A tryptophan on a loop between helices was the most distinctive residue of this site on the PatA-like N-terminal domain-containing protein from Chloroflexus. Around it lay acidic side chains, patches of leucine and an arginine-rich helix, all facing a three-helix minibinder of 79 residues.

The target sequence was: MALHGTLQQASLRELIDLAVYSSLTGSLDITGERSGRIYFLNGQIYHIECDGQIGSEALGLLLNVQDGTFNVTSGARSEHQSVWGDHESIIRNAERTALRWRRLWHHVPSLNLIPVLVVSEDEAKRQTSVALHVLIEAIDGRKRLNDLATELRWSAMDVVEGVVQLITQRLVQLEHAQPVHREPTPASSPRPTPSVMSSIDRLLAILRS

The starting binder was: MKTDEELDNEIFQVKPEIYYLAGLILAGDDRPETGEELIRLVQKAFELFKELGVENSGSYDPSHEMVSEALEYYREMNQ

Predicted starting complex, target first:
């Protein structure tokens, strides 16, 4: 039986709990302010996609969708894995990410926005710590926030946090994306890979050796 | 006792410094103090994540691909 409805009828958290309880193998598809998918294998979340993000960041974005619809697609599978661990840890991480996104959204309502320097690059550098200079250098008035994260190899949230600091200092403003420069195709997207979790394991192994 | 918001802010204040030091190492900085400071900040971020109870989180992960690569390079050069 197909299951669908609105997020006013059932919250995303309730739908996830239902998918876990019913041992869903498939996806929970969300369409709304942001659109994405949550993949389950026998009730276990293993992959999430939203707006070019994956894993906990994607789930945090989806948790903030207020007006949307959902659809359960039984049997849907992804070849990717982007979260690991027990259900409670995955949800707790995503809820904290959602809270942080919610605070940042007041300044940055979309990852498709384009930061633009409103002073010279040299002036911006003089007013900021050296740690933000690489972000300032990458701002060219053409790259979206998503594109900056990929180019700099930073998480999207860290890019947004840095840009919010620059906006607060009146060094940057945000503009809308150009129609000709839209999201890359999924096949060619330089998205974060499932190795994010394996990167933690690799780092811990490095630090212990 | 720090609130969750205070811990989040500390983590996001440290993250650009982590990226900066990782970038220096990948660009050829071979000074031991650069690698030692990167390790210190990554360990600090892990301890902050532990206080939040959000171990193994992607967005809170100090070992983002760039950082892991820099640390592997540092280890190879100094161990």

Every structure and outcome here came from computation, and none from an assay. Each variant was compared with the reference, the best design up to that point, which was initially the starting binder.

Under Y19E, predicted affinity for the target fell steeply. Y19, on the binder's first helix, had rested against the target's loop tryptophan, W154, and its D158, hydrogen bonding to D158 and the backbone of S155. The variant could not be docked with confidence, so its contacts were unknown. Glutamate probably failed both by removing the ring and by bringing negative charge toward an aspartate.

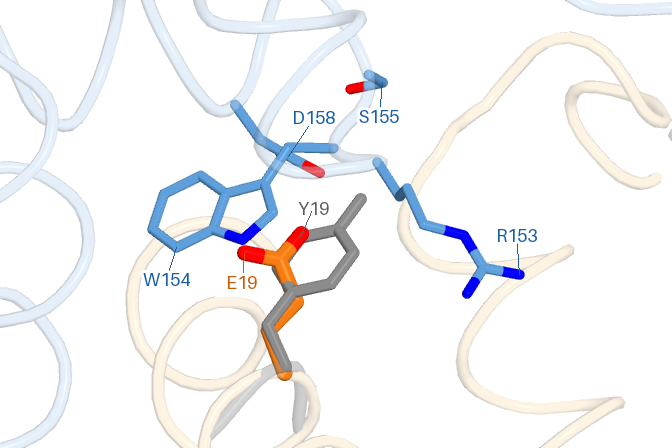
Y19E, laid onto the reference pose near target W154, S155 and D158, with the old side chain gray, the new one orange and target residues blue. Dashes in these pictures mark polar contacts in a single prediction; some don't hold up in repeat predictions, and the text doesn't count them.

Modelled binding under I39L was essentially preserved. I39, on the binder's second helix, had leaned on target L207, which the leucine only grazed. A few contacts elsewhere lapsed, including the salt bridge from binder E65 to target R153. The position seemed to accept either aliphatic shape, but the mutation was not kept.

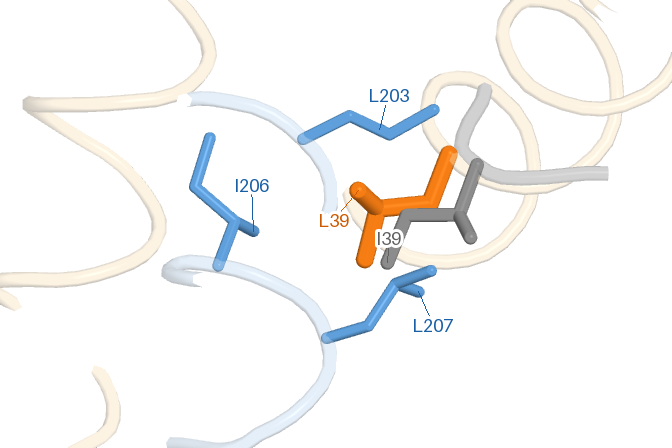
I39L beside target L203, I206 and L207.

Introducing Y20F sharply lowered predicted binding. Y20, on the binder's first helix, had lain against target V130 and A131, and with phenylalanine no reliable arrangement of the complex emerged. Those contacts did not explain the loss, since the ring remained and no hydrogen bond to the target had been seen. The hydroxyl may have mattered in some less direct way.

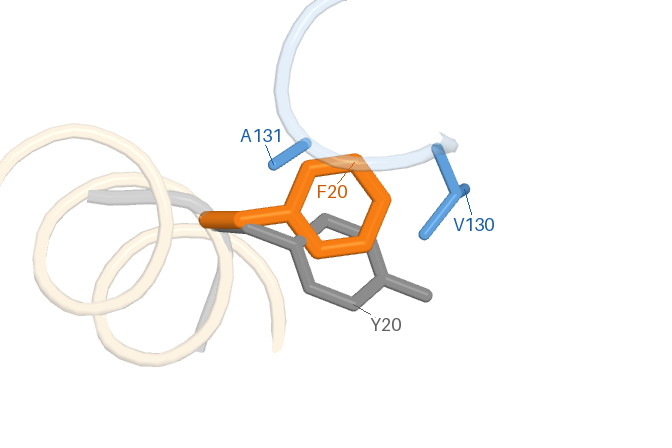
Y20F, laid onto the reference pose beside target V130 and A131.

In the R75K variant, the computed interaction was largely unaffected. R75, on the binder's third helix, had touched target I206. Lysine retained that contact and the positive charge, and added hydrogen bonds to the backbone of target I206, L207 and S209, while binder E65 lost its salt bridge. Such bonds at the end of the target chain may have been worth little, and the reference stood.

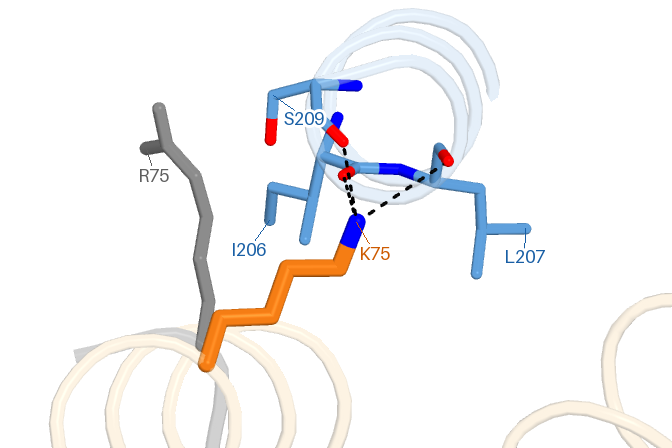
R75K with target I206, L207 and S209.

Under D61N, predicted affinity held steady. D61, in the loop before the binder's third helix, had only brushed target S199 and I200, and asparagine found no lasting partner. The binder moved, giving up contacts with target L207 and R153 at no evident cost. The negative charge thus appeared dispensable when the side chain's shape was conserved. The mutation was not adopted.

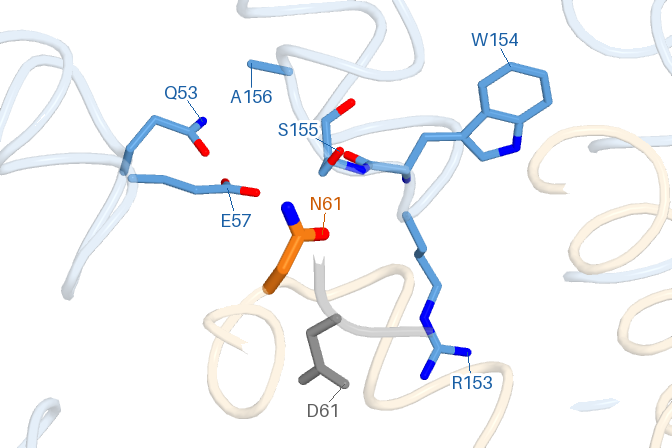
D61N near target E57, R153, W154 and S155, with the old binder laid onto the new pose.

Predicted binding under S63K was impaired. S63, at the start of the binder's third helix, had hydrogen bonded to the backbone of target S199 and I200 and nestled against S199 and L203. Lysine lay against target W154 instead, and the repositioned binder lost contacts with target A131 and R96 while gaining others around S89 and R92. A long side chain probably could not reproduce the close approach of a small hydroxyl to the backbone.

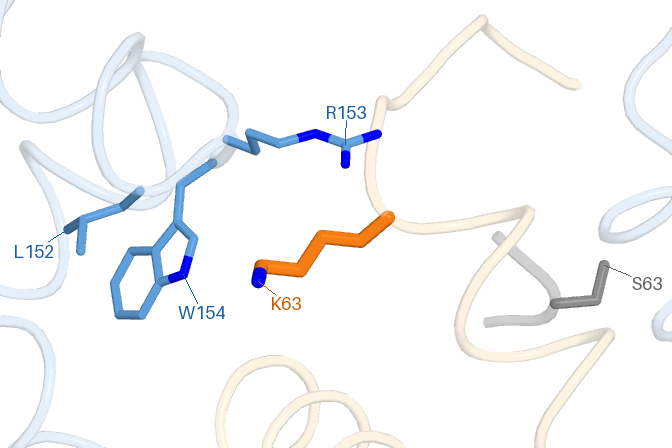
S63K near target L152, R153 and W154, with the old binder laid onto the new pose.

Introducing K15V greatly reduced predicted binding. K15, one turn from Y19 on the binder's first helix, had lain along target D158 and formed a salt bridge with it. The valine variant yielded no trustworthy model of the complex. Short, uncharged and less suited to a helix, valine presumably left the aspartate without an important partner.

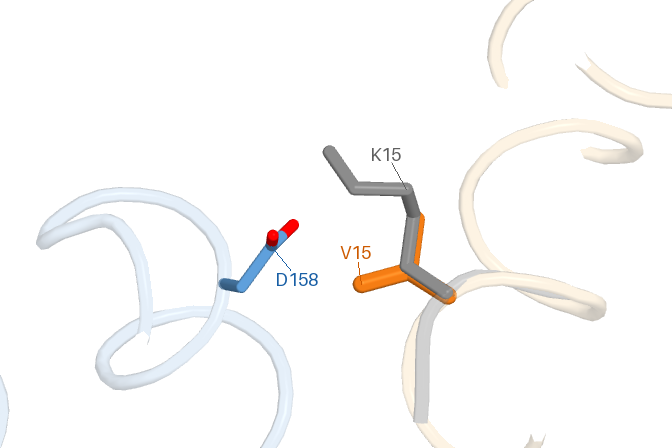
K15V, laid onto the reference pose beside target D158.

In the D61M variant, the modelled interaction was disfavoured. Methionine exchanged the binder loop's glancing contact with target S199 and I200 for an equally faint one with L203. Binder V42 and F46 reached target L207, but P16 left target L132 and H64 lost its hydrogen bond to the backbone of target R153. The longer, nonpolar chain found little to bury itself against and may have suited the loop less well than aspartate or asparagine.

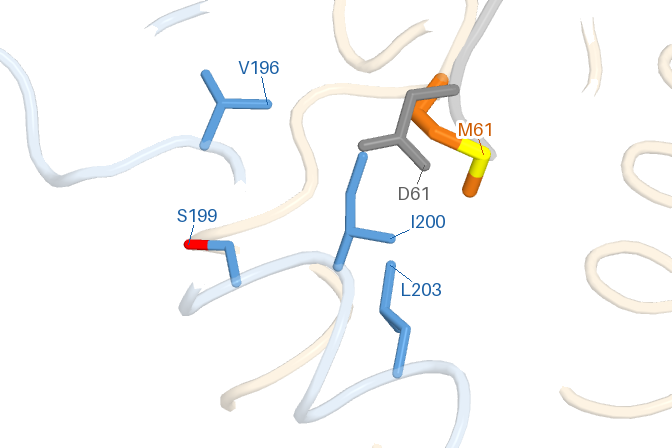
D61M near target S199, I200 and L203.

Under L52D, computed affinity stayed about level. L52, at the end of the binder's second helix, had scarcely reached target R96, whereas aspartate lay against it and formed a salt bridge. However, the binder resettled, Y19 lost its hydrogen bond to target S155, and K15 came near the like charge of target R100. These costs plausibly offset the new ion pair, and the reference was retained.

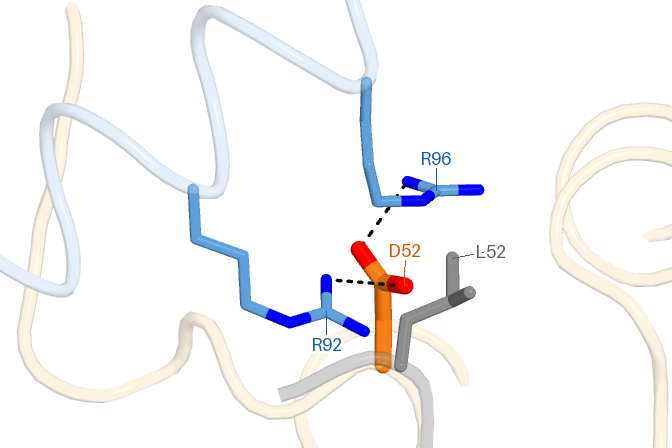
L52D with target R92 and R96.

Modelled binding under D61T was weakened. Threonine met target S155 in place of S199 and I200 as the binder changed position. Binder V42 parted from target L203, and binder V54 and Y60 from target R96. A side chain branched next to the backbone may have disturbed a loop shape that aspartate and asparagine both allowed.

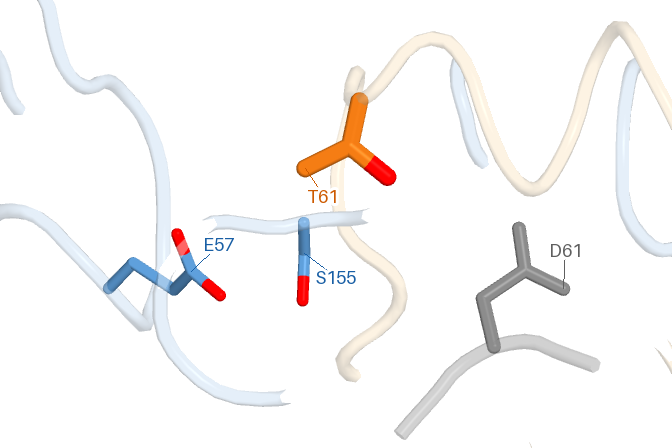
D61T near target E57 and S155, with the old binder laid onto the new pose.

Introducing D61K lowered predicted binding. Where aspartate had made only passing contact, lysine hydrogen bonded to the backbone of target I206 and S209. The interface rearranged, with binder I39 moving from target L207 to I200 and L203, and binder Y60 leaving target R96. Taken together, the mutations at position 61 suggested that a short, aspartate-shaped side chain mattered more than direct contact with the target.

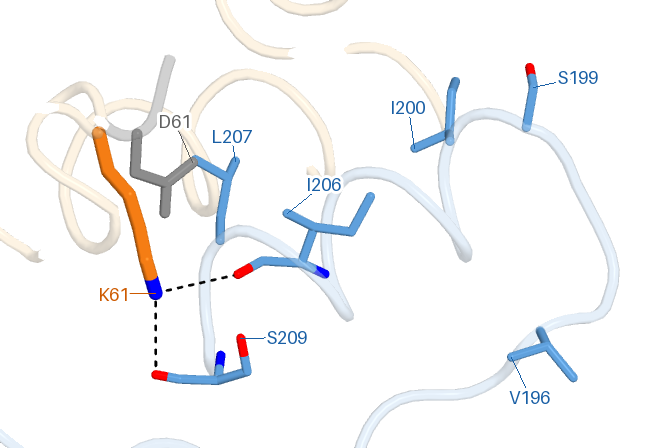
D61K with target S199, I200, I206 and S209.

In the V54F variant, the predicted interaction was favoured. V54, in the loop after the binder's second helix, had touched only target R96, while phenylalanine spread across R92, N93 and R96. A flat ring can lie along arginine side chains and engage their charged ends, which probably suited this helix. As the binder adjusted, its G58 formed a backbone hydrogen bond with target W84, although P16 and E17 lost touch with target L132 and A131. V54F became the reference.

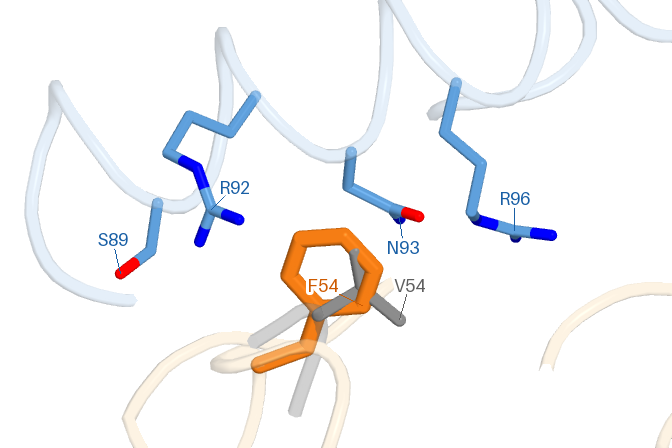
V54F against target S89, R92, N93 and R96.

With S68V added to V54F, predicted affinity hardly changed. S68, on the binder's third helix, had skimmed target S199, R202, L203 and I206, and valine made firmer contact with L203. Although chemically well matched, that small nonpolar contact apparently added too little, and it was not carried forward.

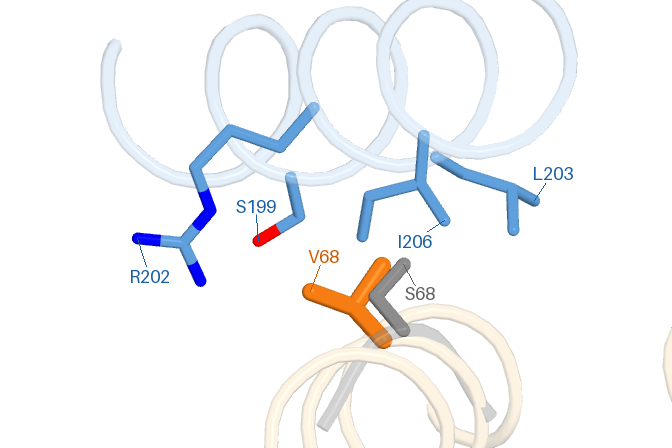
S68V among target S199, R202, L203 and I206.

Computed binding under N56P, also made on the V54F reference, was improved. N56, in the same binder loop as F54, had been marginally in touch with target G85 and D86, and proline had no persistent target contact. The binder settled differently, bringing F12 against target G162 and Q165. Its D8 switched salt bridges from target R96 to R103, while E5 and N9 lost their polar contacts. Proline restricts the backbone, so the benefit may have come indirectly from a stiffer loop. V54F/N56P became the reference.

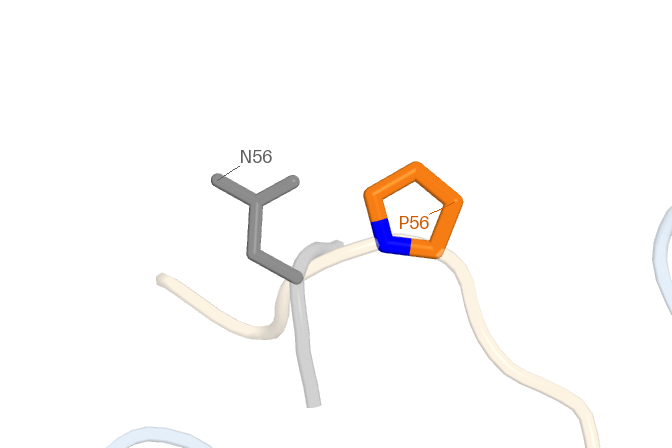
N56P, with the old binder laid onto the new pose and no target residue near enough to be drawn.

Introducing F54W into that reference reduced predicted binding. Binder F54 had by then been lying across target N93, R96 and R100, but tryptophan retained only N93. The binder shifted, and its S59 and Y60 gained contacts with target S56 and S82, while F12 left target Q165 and F49 left target R100. The larger ring probably could not sit along the arginines as phenylalanine had, and F54 stayed.

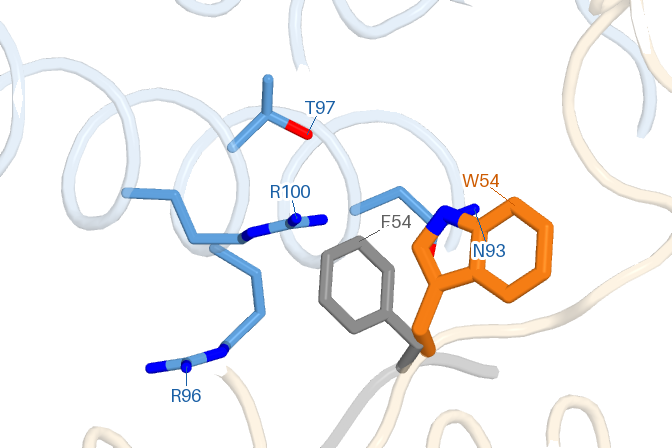
F54W near target N93, R96, T97 and R100.

In the Y19W variant, the modelled interaction was strongly disfavoured. Tryptophan still rested against target W154 and D158, but lacked the tyrosine's hydrogen bonds to S155 and D158. Binder E17 and F49 also lost contact with target A131 and R100. Considered alongside Y19E, this implied that neither a polar group nor an aromatic ring sufficed, and that the position needed a ring with a suitably placed hydroxyl.

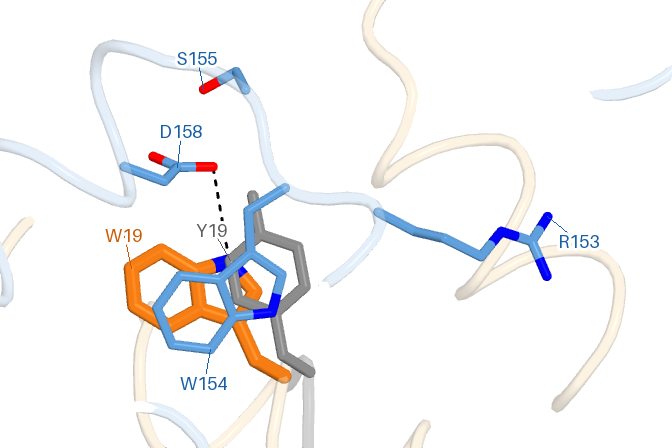
Y19W with target R153, W154, S155 and D158.

The best design overall was V54F/N56P, whose confidently modelled interface was predicted to bind far better than that of the starting binder.

Its sequence was: MKTDEELDNEIFQVKPEIYYLAGLILAGDDRPETGEELIRLVQKAFELFKELGFEPSGSYDPSHEMVSEALEYYREMNQ

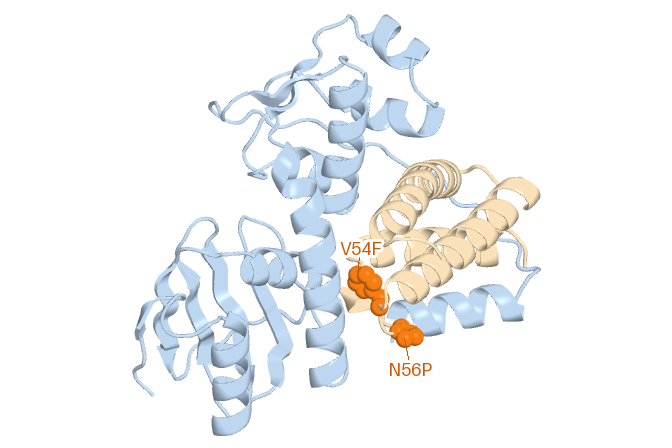
The whole final complex, with the target pale blue, the binder pale orange and the side chains of the V54F and N56P mutations as orange spheres.

The predictions favoured a binder that met target W154, S155 and D158 with a hydrogen-bonding tyrosine at position 19 and a positively charged lysine at 15, and that covered target V130 and A131 with another tyrosine at 20. Every replacement tried at these first-helix positions was very costly, even the conservative ones. Against target N93, R96 and R100, they preferred phenylalanine at binder position 54 to either the smaller valine or the bulkier tryptophan, with proline at 56 probably shaping the loop.

In the final model, binder D8, E55 and E69 also paired with target arginines, F12 lay against target E161, G162 and Q165, and I39, V42 and L71 gathered around target L203, though of these only position 39 was varied. The mutations tried at binder positions 39, 52, 68 and 75 made little difference, even when they added a salt bridge or hydrogen bonds. The predictions argued for aspartate or asparagine at 61 and, in the starting design, serine at 63, and against putting long or branched side chains at 61 or lysine at 63 for the sake of a new contact.